Target, a DUF6980 family protein from an unclassified Microbacterium: MDENDVMVPGTDATDPHSCPMMSTMVADPRFAVRYTPRDRSYAIEERGDHAPGDLRVVQRIDFCPWCGERLPTDLSEQWWDAVDRVTGGAYELGDPLTSLPEQYRTDAWWRGRFDDEGNPVLGPEP

Starting binder, a nanobody (VHH): DVQLQESGGGLVQAGGSLRLSCAASGSPFINLPAGWWRQAPGKEREFVARITYHGRTKLADSVKGRFTISIDSAENTLALQMNRLKPEDTAVYYCFAANDGGYWGQGTQVTVSS

This is the structural model for those sequences.
């Protein structure tokens, strides 16, 4: 890999898929491919006219468009289970994420605790 | 922008059923967490039901066993099937879809008479 082709890794919890092109694309703000660490999901952002700061609809994807392999399964179901447990069911769709403990807004709550199919695994303490 | 439009509200006798639908302009529901909230006269808006990207559901305790939330993939709509309706279910029902914030529909009135 020459200097001009070096993929710049993410600054922390980089995406878990081992395709260099995917890692490059999710790190580049010019492209609408997104990785969301909180629930380990990959998506394409909807095109369209947006005011700065507007929320964008994403279209979840299950396969890497460059290498063709299945991406790690998103953890949105596991995230809801964890959030329901920690809040006693008080957090609902539409509530701000900032009302949750910080670990549930990042990959901290799941890192090392789930395999690529979303099944729990034994892992070291973070 | 996502715009949401509810339909299916109306007047129904207690014990009856209604099916609410919500269509999103330009975007399929299967790619957003989505749900229903309601607001009765003089009360705060309250959660009714939600469905996740993978189809898992949660319903408020007050409607469990009577209401069902689903996505109709053929019609690309979010639905709320409401059975055994009670007068206390009378409210404006709002469709909601979100990533981080949210998009609210305009609401549809449901009135349950005794």
């Amino acid at each position: 890999m020459d200097e001009n082709d070096v993929m710049v890794p993410g600054t922390d919890a980089t995406d878990p898929h081992s395709c260099p092109m995917m890692s490059t694309m999710v790190a580049d703000p010019r492209f609408a491919v997104r990785y969301t660490p909180r629930d380990r999901s990959y998506a394409i952002e909807e095109r369209g006219d947006h005011a700065p700061g507007d929320l964008r609809v994403v279209q979840r994807i299950d396969f890497c468009p460059w290498c063709g392999e299945r991406l790690p399964t998103d953890l949105s179901e596991q995230w809801w289970d964890a959030v329901d447990r920690v809040t006693g069911g008080a957090y609902e769709l539409g509530d701000p994420l900032t009302s949750l403990p910080e670990q549930y807004r990042t990959d901290a709550w799941w890192r090392g605790r789930f395999d690529d199919e979303g099944n729990p695994v034994l892992g070291p303490e973070p | 922008d996502v715009q949401l439009q509810e339909s299916g509200g109306g007047l129904v006798q207690a014990g009856g059923s209604l099916r609410l639908s919500c269509a999103a302009s330009g975007s399929p529901f299967i790619n957003l967490p989505a749900g229903w909230w309601r607001q009765a006269p003089g009360k705060e808006r309250e959660f009714v039901a939600r469905i996740t990207y993978h189809g898992r559901t949660k319903l408020a305790d007050s409607v469990k066993g009577r209401f069902t939330i689903s996505i109709d993939s053929a019609e690309n709509t979010l639905a709320l099937q409401m059975n055994r309706l009670k007068p206390e279910d009378t409210a404006v029902y709002y469709c909601f879809a979100a990533n981080d914030g949210g998009y609210w529909g305009q609401g549809t009135q449901v009135t349950v008479s005794s």

The site combines an acidic helix (Glu77, Trp80, Asp81, Asp84), a loop carrying Glu92 and Leu93, and a largely strand-like stretch from Leu55 to Arg60. Both chains are numbered sequentially, without antibody numbering, and from here on residues are the binder's unless assigned to the target. All structures and binding outcomes below are computed, not measured. Each step mutates the incumbent, the best design so far.

With Gly35→Tyr and Arg50→Gly, association is predicted to be disfavored relative to the starting design. Arg50 in CDR2 lies against the target's Trp80 and Leu93 and forms a salt bridge with its Asp84, none of which glycine can do. The variant has no reliable pose, though, and the bulk added at CDR1 position 35 could also matter.

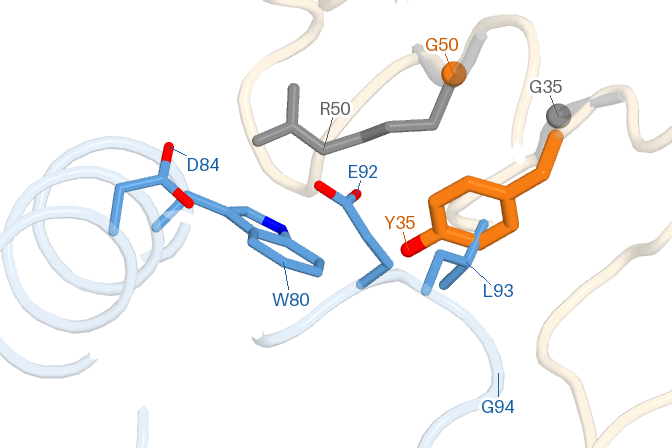
Arg50→Gly and Gly35→Tyr, overlaid on the earlier pose near target Trp80, Asp84 and Leu93, with old side chains gray, new ones orange and target residues blue. Dashes in these pictures mark polar contacts in a single prediction; only those that persist from model to model count as bonds in the text.

Gly102→Leu with Tyr103→Phe, both in CDR3, gives a worse predicted binder. Gly102 grazes the target's Leu55, and Tyr103 hydrogen-bonds to that residue's backbone. The variant cannot be placed with confidence, so the cause stays open.

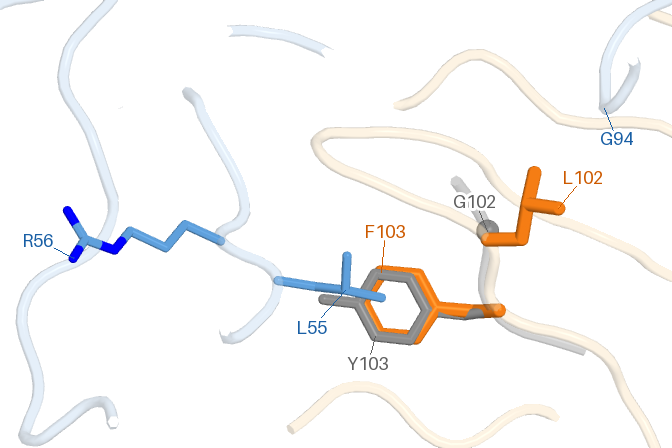
Tyr103→Phe and Gly102→Leu beside target Leu55, Arg56 and Gly94.

The mutant combining Gly26→His, Pro33→Ile, Arg50→Ile and Asp100→Tyr is predicted to be affinity-reducing. Its pose is uncertain. Isoleucine cannot keep Arg50's salt bridge, which makes it one suspect among four.

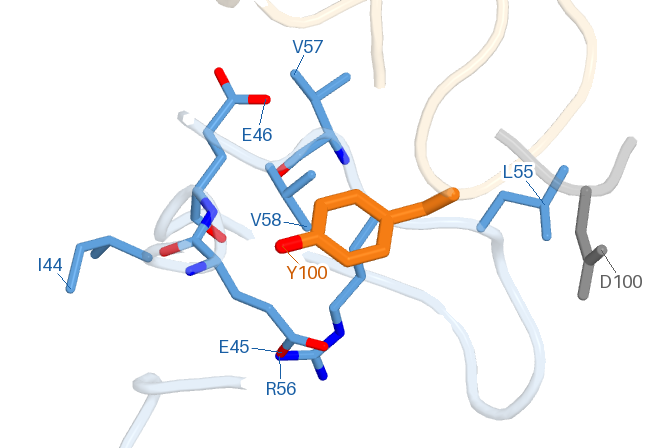
Asp100→Tyr, overlaid on the earlier pose near target Leu55 to Val58.

Once Asn31→Leu, Tyr53→Ile, Lys58→Glu and Gly102→Leu are introduced, the binder is expected to be weaker. No dependable pose emerges. Lys58 in CDR2 pairs with the target's Asp84 and Glu92, so glutamate would plausibly be repelled, while leucine cannot reproduce Asn31's side-chain hydrogen bonding at target Gln59.

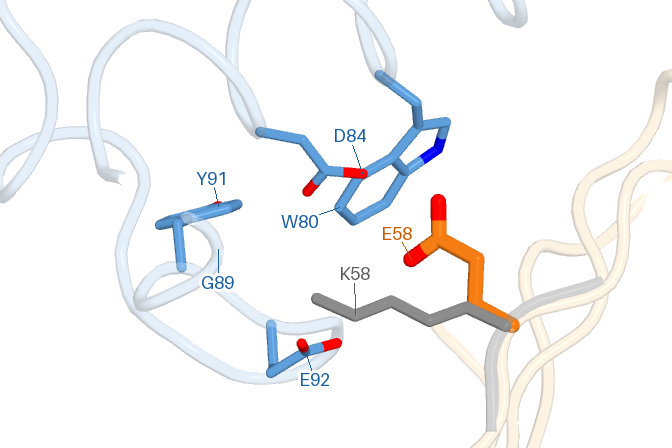
Lys58→Glu, overlaid on the earlier pose near target Asp84, Gly89 and Glu92.

For the binder carrying Pro33→Asp, predicted association is favored over the incumbent, and the mutation is kept. Both side chains at this CDR1 position rest on the target's Leu93, so the contacts do not explain the gain.

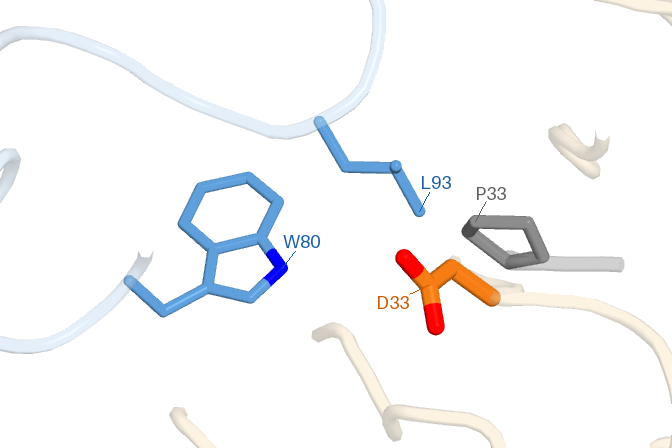
Pro33→Asp beside target Trp80 and Leu93.

Asn31→Phe, Lys58→Leu, Phe96→Tyr and Asp100→Gln together make a far worse predicted binder, with no trustworthy pose. In the incumbent, Asn31 hydrogen-bonds to target residues 58 to 60, Lys58 holds its salt bridges, and Asp100 pairs with target Arg34. Removing so much polar pairing at once may be the trouble.

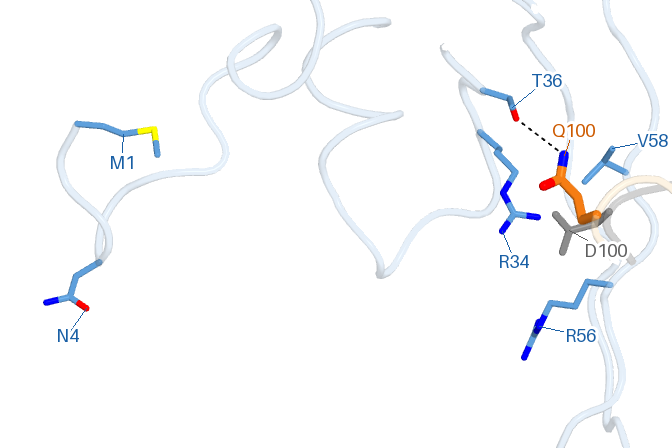
Asp100→Gln near target Arg34, Thr36 and Arg56.

The Tyr53→Arg, Asn99→Asp mutant is classed by prediction as affinity-reducing. Tyr53 in CDR2 hydrogen-bonds to the target's Asp74 and Ser76, whereas arginine pairs with target Asp39 but brings its positive charge close to target Arg60. Position 99 in CDR3 loses its hold on target Val57 and Val58, making a backbone hydrogen bond to target Arg38 instead. A new hydrogen bond from Asp33 to target Trp80 apparently does not compensate.

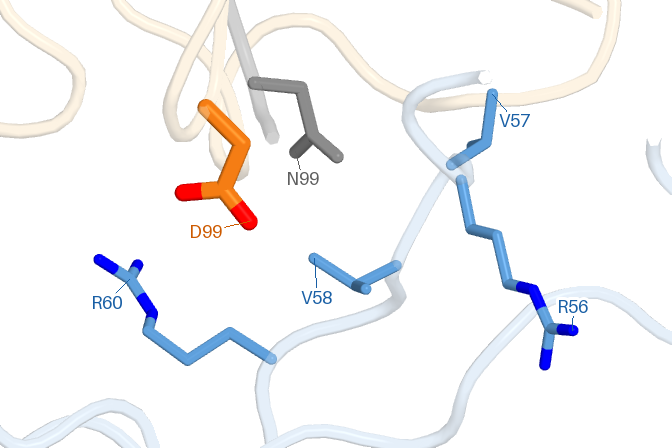
Asn99→Asp near target Arg56, Val57, Val58 and Arg60.

With Ile30→Gly and Ala98→Gln in place, the binder becomes tighter in the model, and both carry forward. Position 30 has no lasting target contact either way. In CDR3, Ala98 only brushes the target's Leu93, while the longer glutamine packs against it and hydrogen-bonds to the backbone of target Gly94. That is a plausible source of the gain, though neither mutation is tested alone.

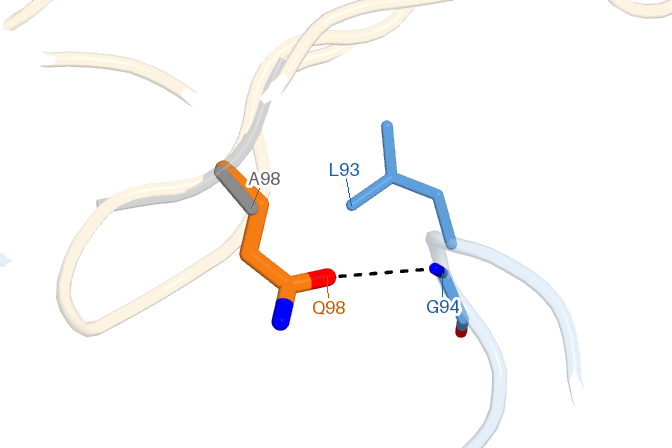
Ala98→Gln beside target Leu93 and Gly94.

For Tyr53→Arg with Asp100→Tyr, predicted association is strongly disfavored relative to the incumbent. Arg53 sits against the like-charged target Arg60, without tyrosine's hydrogen bonds. Tyr100 trades the salt bridge to target Arg34 for a hydrogen bond to target Thr36 and packing on target Val58, and Asn99 slips off target Val57.

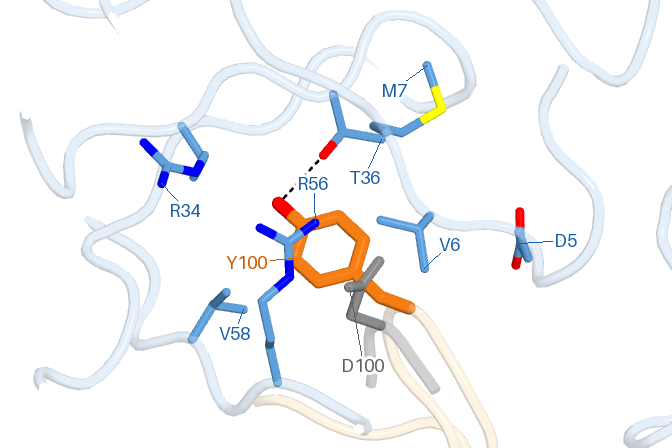
Asp100→Tyr near target Arg34, Thr36 and Val58.

Asn99→Asp alone yields a much worse predicted binder. Asparagine packs on the target's Val57 and Val58 and hydrogen-bonds to the latter's backbone, but aspartate here only skims target Arg38 and Arg56. Asn31 loses its bond to target Val58 too. With these neighbors, the new charge seems to find no firm partner.

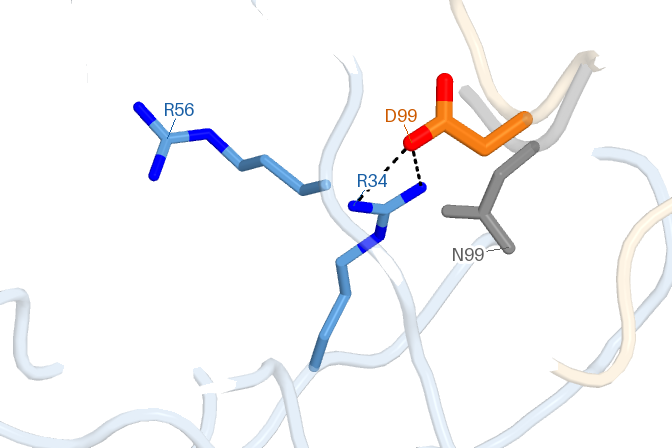
Asn99→Asp near target Arg34 and Arg56, with the old binder overlaid on the new pose.

The CDR1 mutant Gly30→Gln, Asn31→Tyr, Ala34→Phe and Gly35→Val is predicted to be strongly affinity-reducing. Tyr31 leans on target Arg60 but loses asparagine's hydrogen bonds. Val35 gains packing on target Leu93, while Gln30 and Phe34 hardly reach the target. Tyr53 and Gln98 each lose a hydrogen bond, suggesting that the added bulk disturbs the other loops.

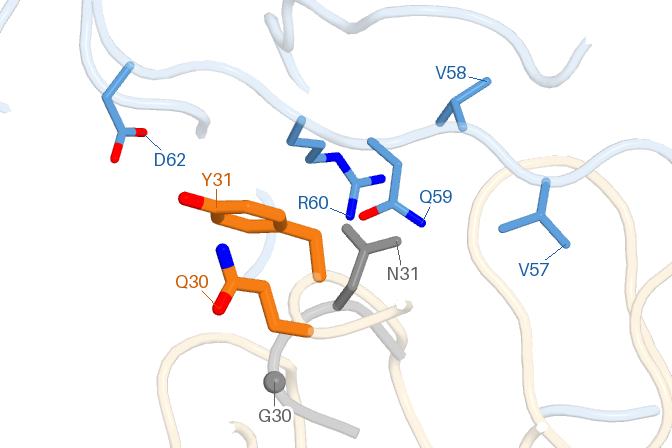
Asn31→Tyr and Gly30→Gln near target Val58, Gln59 and Arg60.

Once Tyr53→Arg is introduced by itself, the binder is modelled as weaker. The salt bridge to target Asp39 reappears, but it seemingly cannot offset the nearby charge of target Arg60 and the lost hydrogen bonds to target Asp74 and Ser76.

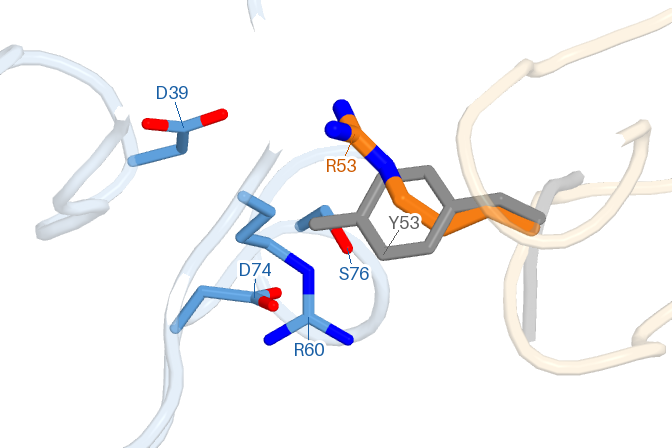
Tyr53→Arg among target Asp39, Arg60, Asp74 and Ser76.

With Gly26→Ser and Phe96→Tyr, predicted association is on par with the incumbent, which stays. Ser26 in CDR1 makes no persistent contact. Tyr96 in CDR3 covers the target's Leu93 and Gly94 just as phenylalanine does, though Gln98 loses its hydrogen bond to the latter.

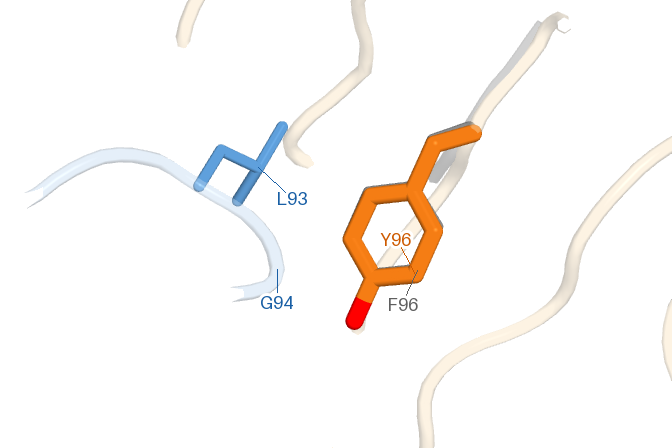
Phe96→Tyr beside target Leu93 and Gly94.

Pro28→Leu plus Gly102→Leu produces a far worse predicted binder. Both original residues barely meet the target, whereas Leu28 packs on target Val57 and Gln59, and Leu102 on target Gly94. However, the pose shifts, and Lys58 and Gln98 lose their hydrogen bonds to the target's Gly89 and Gly94 backbones. The extra packing seems to come at the expense of the overall fit.

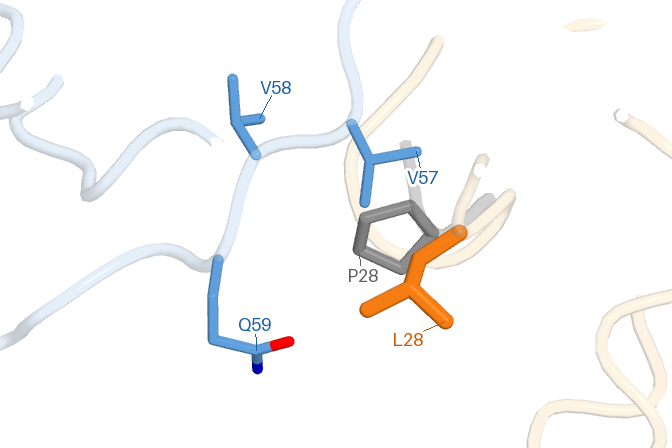
Pro28→Leu near target Val57 to Gln59, with the old binder overlaid on the new pose.

The mutant with Gly26→Ala, Asp33→Lys, Arg50→Thr and Tyr53→Met falls in the strongly affinity-reducing class by prediction. It finds no convincing pose. The mutations remove the side chains that bond to the target's Trp80 (Asp33), its Asp84 and Glu92 (Arg50), and its Asp74 and Ser76 (Tyr53), so no single cause stands out.

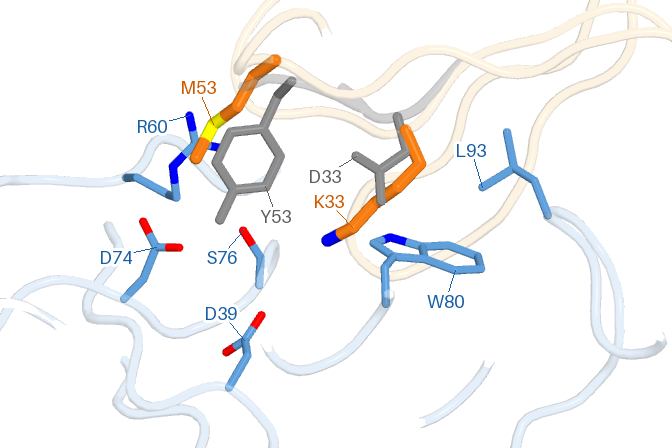
Tyr53→Met and Asp33→Lys, overlaid on the earlier pose near target Arg60, Asp74, Ser76 and Trp80.

Once Tyr53→Arg, Asn99→Asp, Asp100→Tyr and Tyr103→Ile are introduced together, the binder is predicted to be tighter, and it becomes the incumbent. Asp99 now keeps its contacts with target Val57 and Val58 and adds a salt bridge to target Arg60, which may ease that residue's repulsion of Arg53. Tyr100 gives up a salt bridge but packs on the target's Arg34, Arg56 and Val58, hydrogen-bonds to its Thr36, and pairs backbone to backbone with its Arg56. Ile103 loses tyrosine's hydrogen bond but stays on target Leu55, joined by Val2 and Leu32.

The first three mutations all appear in losing variants, so they seem to depend on their context. Ile103 is never tested alone, and its share is unknown.

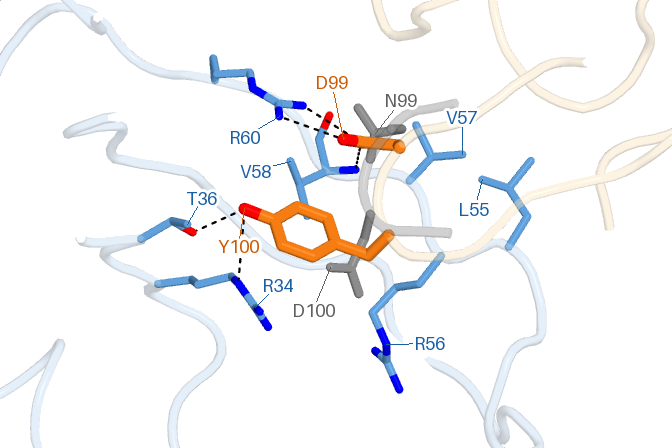
Asp100→Tyr and Asn99→Asp near target Arg34, Thr36, Arg56, Val58 and Arg60.

For the binder carrying Lys58→Tyr, predicted association is heavily disfavored, and no pose is well supported. This isolates the lysine, which pairs with the target's Asp84 and Glu92 and hydrogen-bonds to its Gly89 backbone. As with glutamate and leucine here, the likely problem is losing a positive charge between two acids.

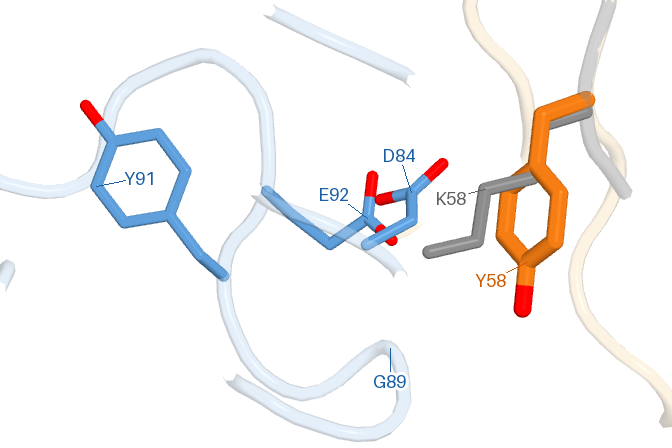
Lys58→Tyr near target Asp84, Gly89 and Glu92.

Gly101→Leu gives a much worse predicted binder. This CDR3 glycine lightly touches the target's Asp5 and residues 53 to 55. Leucine packs on target Gly53, but Gln98 loses its hydrogen bond, Asn31 and Asp99 come off target Val57, and Asp1 approaches the like-charged target Asp54. The loop may need glycine's small size or flexibility.

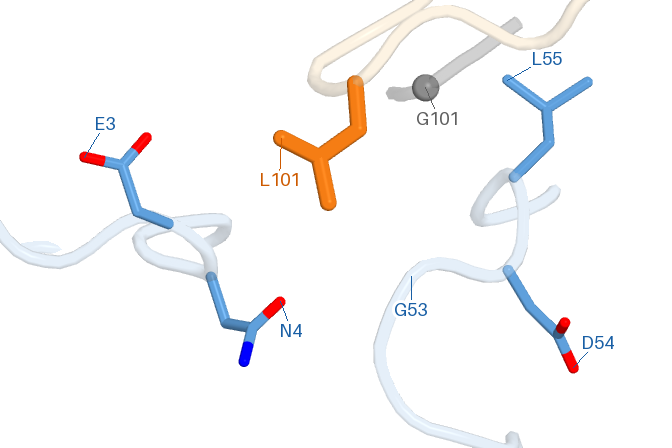
Gly101→Leu near target Gly53, Asp54 and Leu55.

The best design overall carries Ile30→Gly, Pro33→Asp, Tyr53→Arg, Ala98→Gln, Asn99→Asp, Asp100→Tyr and Tyr103→Ile. It is predicted to bind far better than the start, with moderate confidence in the modelled interface.

Final sequence: DVQLQESGGGLVQAGGSLRLSCAASGSPFGNLDAGWWRQAPGKEREFVARITRHGRTKLADSVKGRFTISIDSAENTLALQMNRLKPEDTAVYYCFAQDYGGIWGQGTQVTVSS

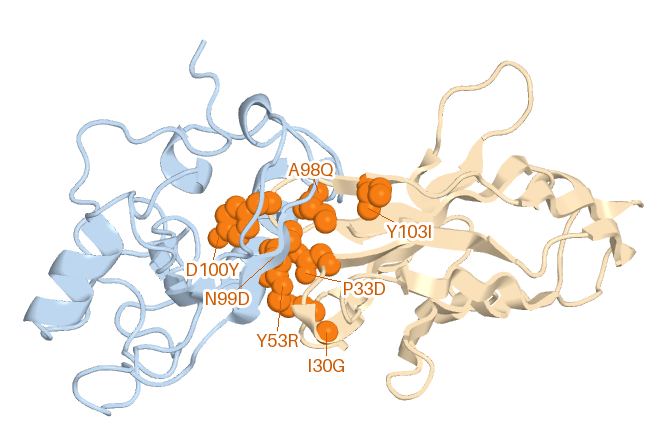
The final complex, with the target pale blue, the binder pale orange and side chains that differ from the start as orange spheres.

The predictions favor positive charge facing this target's acidic face: Lys58 and Arg50 at its Asp84 and Glu92, and the binder's Arg56 at its Glu77 and Asp81. The evidence is clearest for Lys58, since Arg50 changes only alongside other mutations and Arg56 is never varied. Around target Trp80, Leu93 and Gly94, they favor framework Trp37 and an aromatic at 96 for packing, with polar Asp33 and Gln98 supplying hydrogen bonds.

Along target Leu55 to Arg60, the favored arrangement is an acid at 99, tyrosine at 100 and a hydrophobic side chain at 103, taken as a set with Arg53. Without that set, the predictions prefer Tyr53 and Asn99. They argue against removing the charge at 50 or 58, replacing Asn31 with something large and hydrophobic, or putting leucine in place of Gly101 or Gly102, where added packing comes with lost contacts elsewhere.